Designing a minibinder against a Bacteroidota thiol-disulfide isomerase

The target is a thiol-disulfide isomerase from Bacteroidota, or possibly one domain of it. The binder is a helical miniprotein of 94 residues.

Target sequence: MKLLFLFILAGSNLLFADWHPDFESARKLAKENGKYILLNFSGSDWCAPCIKLRQEVFDSKDFEQLAHNSLELYDADFPRKKKNQLSKELQESNDALAEKYNPLGKFPYTVILTADGKVVKAWEGYPDNNSALFIDQLKSVCDVKRP

Starting binder: MEEIRKVARRVFRKFIIFLNEHQDEDPEKAYEIIFKEFEELLKKVKTLEDFLEMREIAKEFLEYYEKKNSAFGYLFRSLYRILEEAIEEKEKRQ

Folding the sequences together gives this model.
Amino acid sequence: MKLLFLFILAGSNLLFADWHPDFESARKLAKENGKYILLNFSGSDWCAPCIKLRQEVFDSKDFEQLAHNSLELYDADFPRKKKNQLSKELQESNDALAEKYNPLGKFPYTVILTADGKVVKAWEGYPDNNSALFIDQLKSVCDVKRP
Amino acid sequence: MEEIRKVARRVFRKFIIFLNEHQDEDPEKAYEIIFKEFEELLKKVKTLEDFLEMREIAKEFLEYYEKKNSAFGYLFRSLYRILEEAIEEKEKRQ
């Protein structure tokens, strides 16, 4: 019983979507594979709706499957705690992304981009706190034939 | 001109993050820190044109956050008012 439970927990950790360590990695692979980029703006240690969106949508099996097939993922995080601070290079990169795609500083803010950086669709906040709705909207964008 | 617009947006995004961190603890103190930091920044702004550009950026944030009925509406209205006073003072000296 106890060993079987531990094995199941280890297995479930392998179901999370793969987030790129930097935006250029996501952009490069999106271009190579003909995928969109999902760019998320978050405050991982202070933004309650960002944390809820992560837990209910981005950590779900349905999202993992969608992302595996259709998206390259990057989370532009803006943490507040010293222990969570990003490298200076990543902080500057995330600030440049915010200047371009989230100039008004919305959190959470989720953007679908083409590989060359054109905005396809954006979402402010966590719409209706409804994970099924948000995932359906993401699927609808990813199913549309690219120009 | 483009540089001052980017600086203003960056500063305002930092104020959003700072206020989100600290508003539940002591909101009056958080605003006091923000307004003091903003006034110190404005001492480094040299031209009327740069003040006018910063005001336009503050107006963009104000219009968005007031429409959302957000606590940040008060923040950006206050920063806009601080900029209005600075512009008026600069115009009197020209």
């Amino acid at each position: 019983m106890k060993l079987l439970f531990l094995f199941i927990l280890a297995g479930s950790n392998l179901l999370f979507a793969d987030w790129h360590p930097d935006f250029e990695s996501a952009r490069k692979l999106a271009k190579e594979n003909g995928k969109y980029i999902l760019l998320n703006f978050s405050g991982s240690d202070w933004c309650a709706p960002c944390i809820k969106l992560r837990q209910e949508v981005f950590d779900s099996k349905d999202f993992e499957q969608l992302a595996h097939n259709s998206l390259e993922l990057y989370d532009a995080d803006f943490p507040r705690k010293k222990k969570n601070q990003l490298s200076k290079e990543l902080q500057e990169s995330n600030d440049a992304l915010a200047e371009k795609y989230n100039p008004l500083g919305k959190f959470p803010y989720t953007v679908i981009l083409t590989a060359d950086g054109k905005v396809v669709k954006a979402w402010e906040g966590y719409p209706d706190n409804n994970s099924a709705l948000f995932i359906d909207q993401l699927k609808s964008v990813c199913d549309v034939k690219r120009p | 001109m483009e540089e001052i617009r980017k600086v203003a947006r960056r500063v305002f995004r930092k104020f959003i993050i700072f206020l989100n961190e600290h508003q539940d603890e002591d909101p009056e103190k958080a605003y006091e820190i923000i307004f003091k930091e903003f006034e110190e920044l404005l001492k480094k702004v040299k031209t009327l044109e740069d003040f006018l550009e910063m005001r336009e950026i503050a107006k963009e944030f104000l219009e968005y956050y007031e429409k959302k009925n957000s606590a940040f509406g008060y923040l950006f209205r206050s920063l806009y008012r601080i900029l209005e006073e600075a512009i008026e003072e600069k115009e009197k000296r020209q």

The site on the target consists mostly of loop residues, including Trp46, Phe78, Arg80 and the stretch from Asn102 to Phe107, with Asp95 and Glu99 on a helix and Glu124 on a strand. The binder faces it with its first and third helices. Every structure and every change in binding described here comes from computation, not experiment. Each candidate is built from, and compared with, the best design so far, called the parent.

What does Arg10Ile do in the binder's first helix?

Result: The candidate ranks lower. Arg10 lies against target Asp95 and forms a salt bridge with it, whereas isoleucine makes no lasting contact. A branched hydrocarbon probably has little to offer this acidic spot.

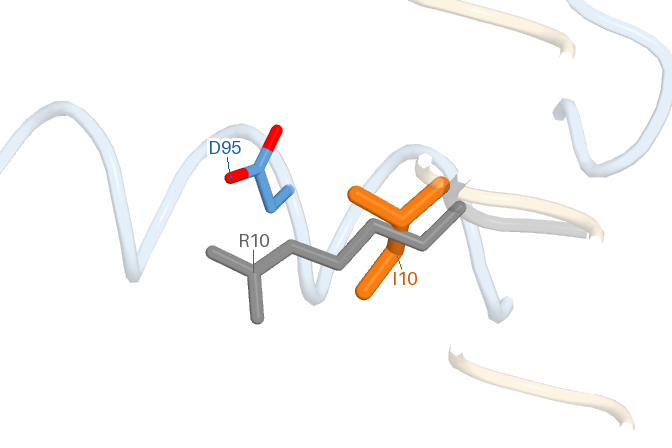
Arg10Ile near target Asp95, with the old side chain gray, the new one orange and the target's residues blue. Only one of the repeated predictions is pictured each time, with dashes for its possible hydrogen bonds; a bond that most other predictions lack is treated as absent in the text.

How does Tyr65Phe, in the third helix, compare?

Result: It is a far poorer predicted binder. Tyr65 hydrogen-bonds to the target backbone at Leu104 and Gly105, and with phenylalanine the binder cannot be placed reliably. Only a hydroxyl has gone, which suggests that the ring needs a hydrogen-bonding group.

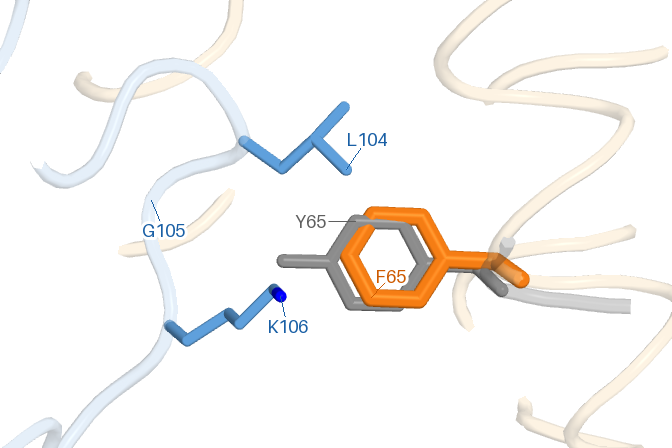
Tyr65Phe with target Leu104, Gly105 and Lys106.

What about Tyr64Leu, one position earlier?

Result: The modelled interaction gets much weaker. Tyr64 rests on target Leu104, Lys106 and Glu124, and hydrogen-bonds to the glutamate. Leucine still meets Leu104 and Lys106 but loses Glu124, so the reach and polar tip of tyrosine seem to matter.

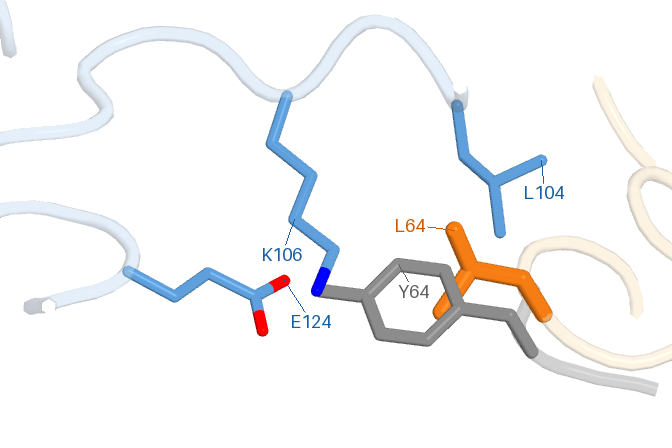
Tyr64Leu with target Leu104, Lys106 and Glu124.

What happens when Asn20Glu, Phe51Leu, Met54Val and Asn69Asp arrive together?

Result: The ranking hardly moves. In the first helix, Glu20 leans on target Trp46 as the asparagine does. Positions 51 and 54, in the third helix, and 69, in a loop, have no stable target contact before or after. Individual gains and losses could be cancelling, and the parent stays.

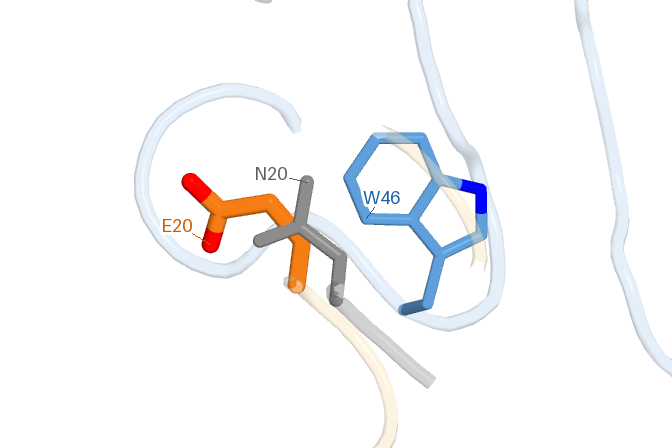
Asn20Glu beside target Trp46.

Does Ile16Val, in the first helix, make a difference?

Result: The candidate is about level with the parent, which is retained. Ile16 only grazes target Leu104 and Gly105, and valine grazes just Gly105. Shortening this side chain while keeping it nonpolar apparently costs little.

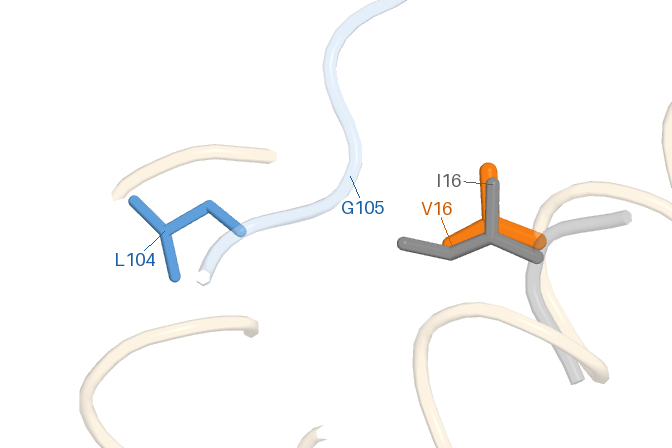
Ile16Val near target Leu104 and Gly105.

Where does Phe61Ile, in the third helix, leave the design?

Result: It ranks far lower. Phe61 sits against target Leu104, and the isoleucine variant has no dependable bound arrangement. Both residues are hydrophobic, so the size and flat face of the ring are probably what suit this leucine.

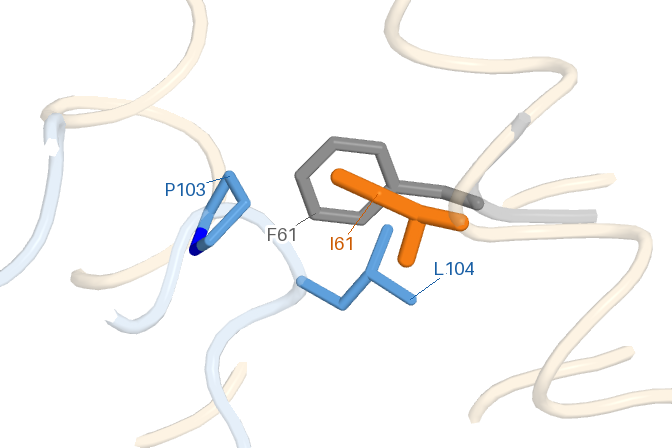
Phe61Ile with target Pro103 and Leu104.

What follows from Arg9Ala in the first helix?

Result: The candidate is markedly inferior by the score. Arg9 forms a salt bridge with target Glu99 and lies against Pro103, while alanine merely brushes the proline. Binder Arg13 also loses its salt bridge to Glu99, suggesting that the arginines engage this acid cooperatively.

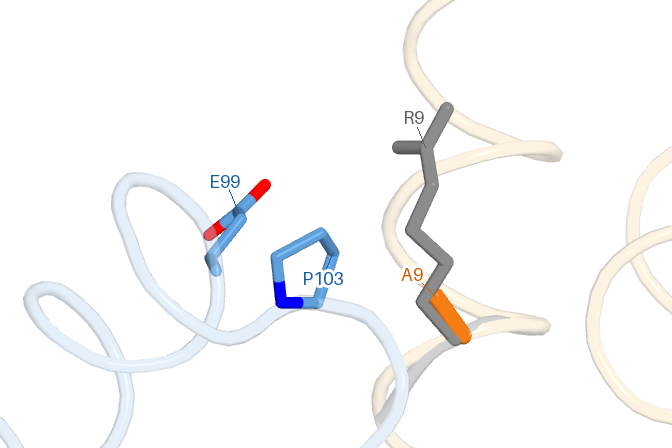
Arg9Ala with target Glu99 and Pro103.

How does the loop replacement Asn69Asp fare alone?

Result: It ranks higher and becomes the parent. Neither residue holds a contact with the target, so the contacts do not explain the gain. The same replacement brought no net benefit in the earlier group, a reminder that a combination can conceal what one member does.

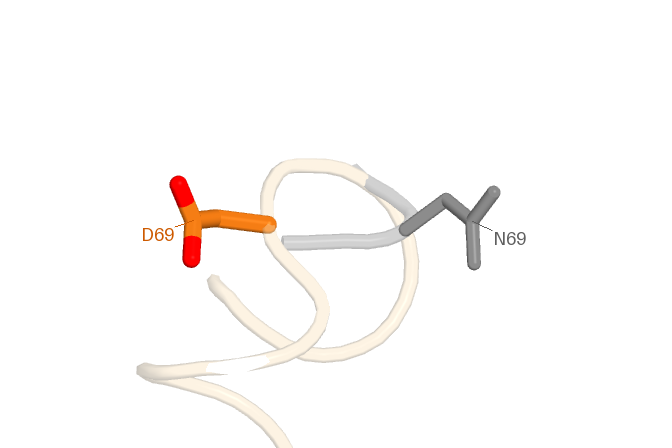
Asn69Asp, with the old binder laid onto the new pose and no target residue near enough to draw.

What do Lys6Tyr, Arg9Ser, Arg10Lys and Tyr65Arg do in combination?

Result: Predicted binding is much weaker, and no trustworthy pose emerges. In the parent, Lys6 and Arg9 meet target Glu99, Arg10 meets Asp95, and Tyr65 bonds to the loop backbone. The blame cannot be divided, although positions 9 and 65 have each proved sensitive alone.

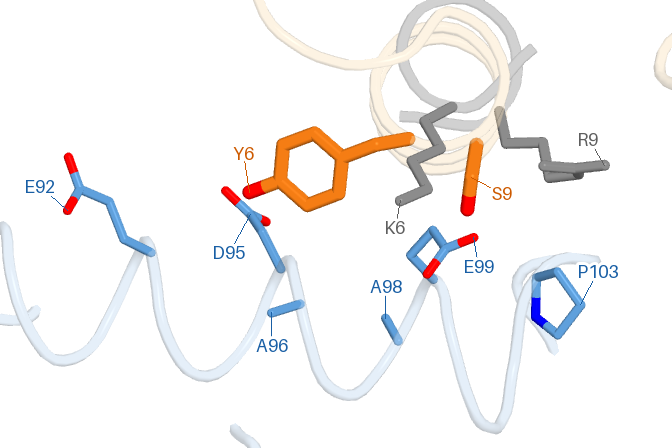
Lys6Tyr and Arg9Ser with target residues including Asp95, Glu99 and Pro103.

What is the effect of Glu21Ala in the first helix?

Result: This is a better predicted binder, and it is carried forward. In the parent, Glu21 touches target Arg80 and forms a salt bridge with it; alanine keeps the contact without the charge. The bridge may not repay the cost of stripping water from the glutamate, and alanine also favors a helix.

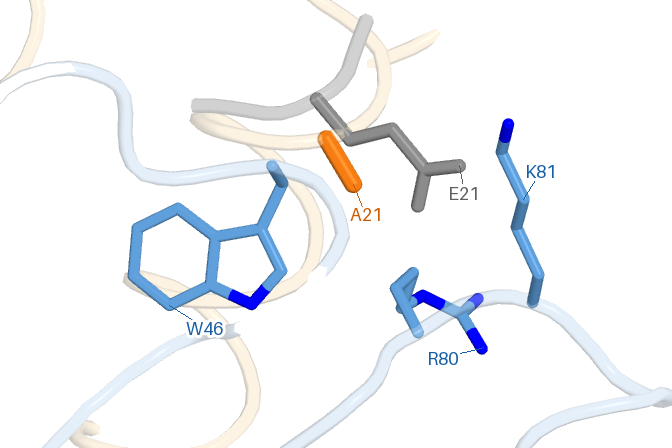
Glu21Ala with target Trp46, Arg80 and Lys81.

Returning to position 16, what does Ile16Glu do?

Result: The candidate falls far below the parent. The light contact of Ile16 with target Leu104 and Gly105 gives way to an unreliable pose. Since valine is tolerated, the likely trouble is a charge in nonpolar surroundings. Even a marginal contact can restrict the chemistry.

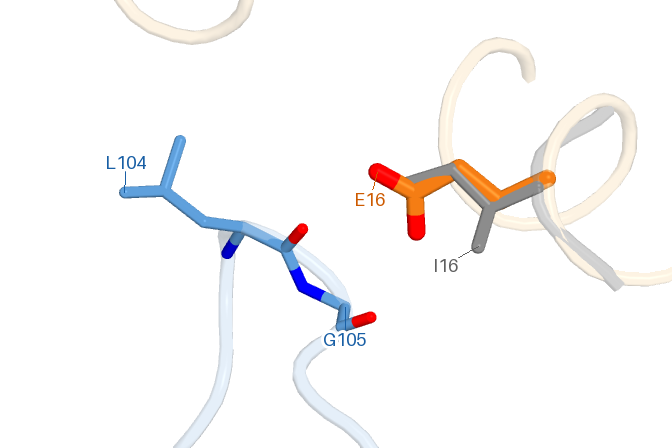
Ile16Glu near target Leu104 and Gly105, with the variant laid onto the earlier design's pose.

And Lys14Tyr, on the same helix?

Result: The modelled interaction is essentially unchanged. Lys14 has no persistent target contact, while tyrosine just reaches target Arg80, which binder Ile17 now also meets. These additions seem too modest to matter, and the replacement is not adopted.

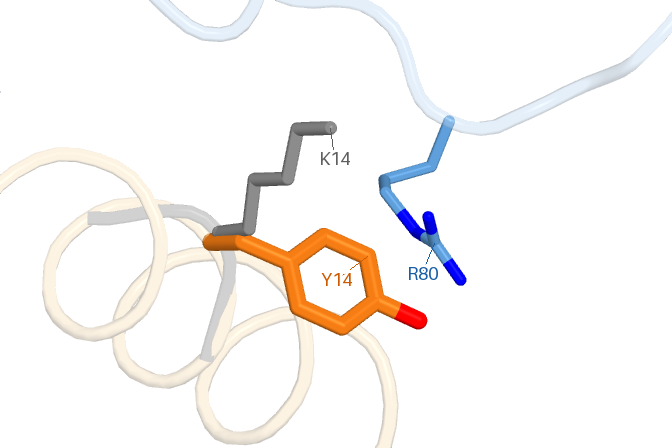
Lys14Tyr near target Arg80.

How does the set Arg13Met, Ala21Glu, Tyr64His and Tyr65Arg perform?

Result: It is far inferior by the score, with no credible placement on the target. Arg13 in the parent lies against target Ala98 and Gly105, pairs with Glu99 and hydrogen-bonds to the Pro103 backbone. Methionine cannot supply those polar interactions. But both third-helix tyrosines go too, and the less favored Glu21 returns, so no single cause is established.

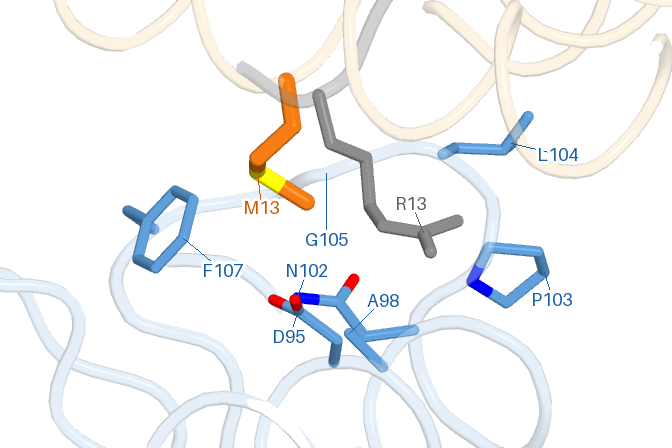
Arg13Met with target residues including Asp95, Ala98, Pro103 and Gly105.

What does Arg10Lys do by itself?

Result: It ranks about the same, so the parent stands. Arg10 by now only skims target Asp95, whereas lysine lies against it and forms a salt bridge. Given the loss with isoleucine, either basic residue seems suitable, though the bridge itself brings no clear gain.

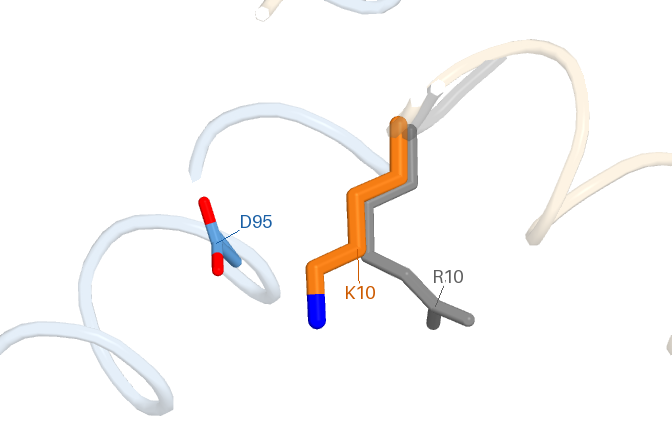
Arg10Lys beside target Asp95.

What comes of Phe61His in the third helix?

Result: The modelled interaction gets weaker. Histidine keeps the contact with target Leu104 and adds a hydrogen bond to the Pro103 backbone. However, binder Arg13 loses its own bond to that backbone and turns toward Asp95, Phe78 and Phe107, and both Arg9 and Arg13 lose their salt bridges to Glu99. The polar ring appears to disturb a more valuable network.

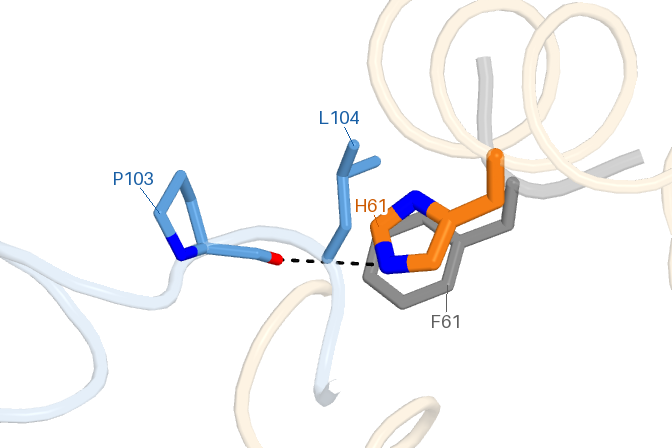
Phe61His with target Pro103 and Leu104.

What happens with Arg13Pro, Ile17Pro, Phe18Tyr and Tyr64Thr?

Result: The candidate ranks far lower and cannot be positioned with confidence. It gives up the Arg13 network, the bond from Tyr64 to target Glu124, and the fit of Ile17 against Trp46, Phe78 and Phe107. Phe18 only brushes Arg80 in the parent. Prolines probably distort the first helix as well, but these effects cannot be separated.

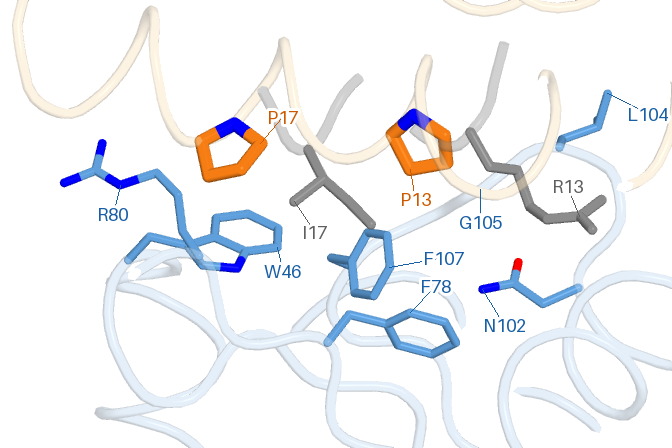
Arg13Pro and Ile17Pro with target residues including Trp46, Phe78, Gly105 and Phe107.

What do Arg10Lys, Lys14Tyr, Asn20Arg and Tyr65Trp do together?

Result: The candidate is superior by the score and replaces the parent. Lys10 forms a salt bridge with target Asp95. Tyr14 now lies against Phe78 and Asp95 and hydrogen-bonds to Gln91 and Asp95, while Ile17 gains Arg80. Arg20 keeps the contact with Trp46 and adds a bond to the Phe107 backbone. Trp65, whose ring nitrogen can donate a hydrogen bond, retains the backbone bond to Leu104, loses that to Gly105 and rests on Lys106. The first two replacements were neutral alone and the others were never isolated, so the credit belongs to the set.

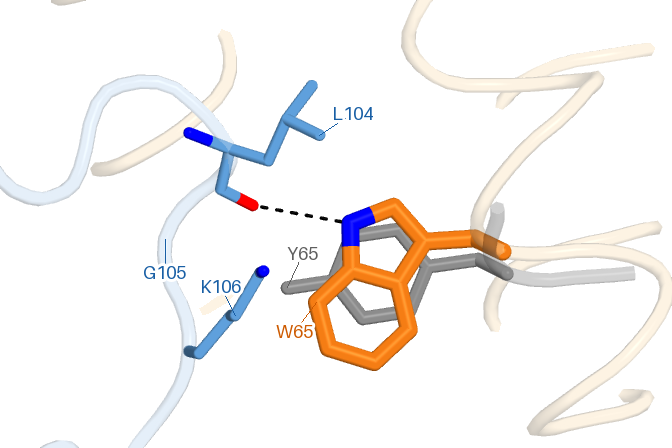
Tyr65Trp with target Leu104, Gly105 and Lys106.

This last candidate is the best overall. It carries Arg10Lys, Lys14Tyr, Asn20Arg, Glu21Ala, Tyr65Trp and Asn69Asp, ranks far above the starting binder, and has a confidently predicted interface.

Final binder: MEEIRKVARKVFRYFIIFLRAHQDEDPEKAYEIIFKEFEELLKKVKTLEDFLEMREIAKEFLEYWEKKDSAFGYLFRSLYRILEEAIEEKEKRQ

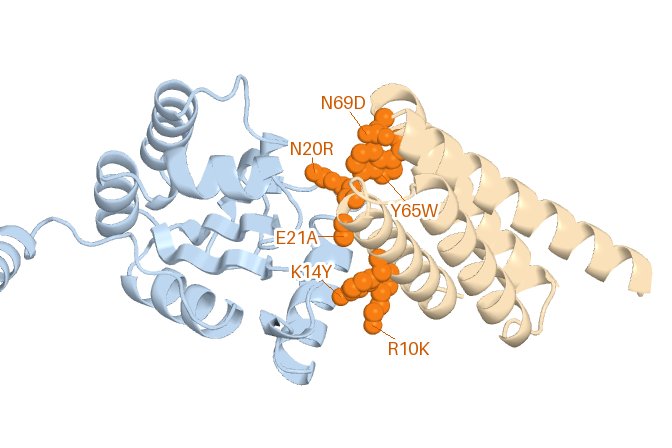
The final complex, with the target pale blue, the binder pale orange and the side chains that differ from the start as orange spheres.

So what does this target want? Along the binder's first helix, the predictions favor positive charge facing the target's acidic helix: arginines at 9 and 13 for Glu99, and lysine or arginine at 10 for Asp95. Ile17 covers the target's aromatic patch, with a nonpolar residue at 16 and alanine at 21. Tyr14 and Arg20 add hydrogen bonds, though their benefit is seen only in combination.

On the third helix, the predictions favor aromatic residues around the target's Leu104 loop: phenylalanine at 61, tyrosine at 64 reaching Glu124 alongside Lys68, and a ring that donates a hydrogen bond at 65. Aspartate is preferred at 69, for reasons unexplained. They disfavor shortening Arg9, putting isoleucine at 10 or glutamate at 16, trading those rings for aliphatic side chains, making position 61 polar and, probably, placing proline in the first helix.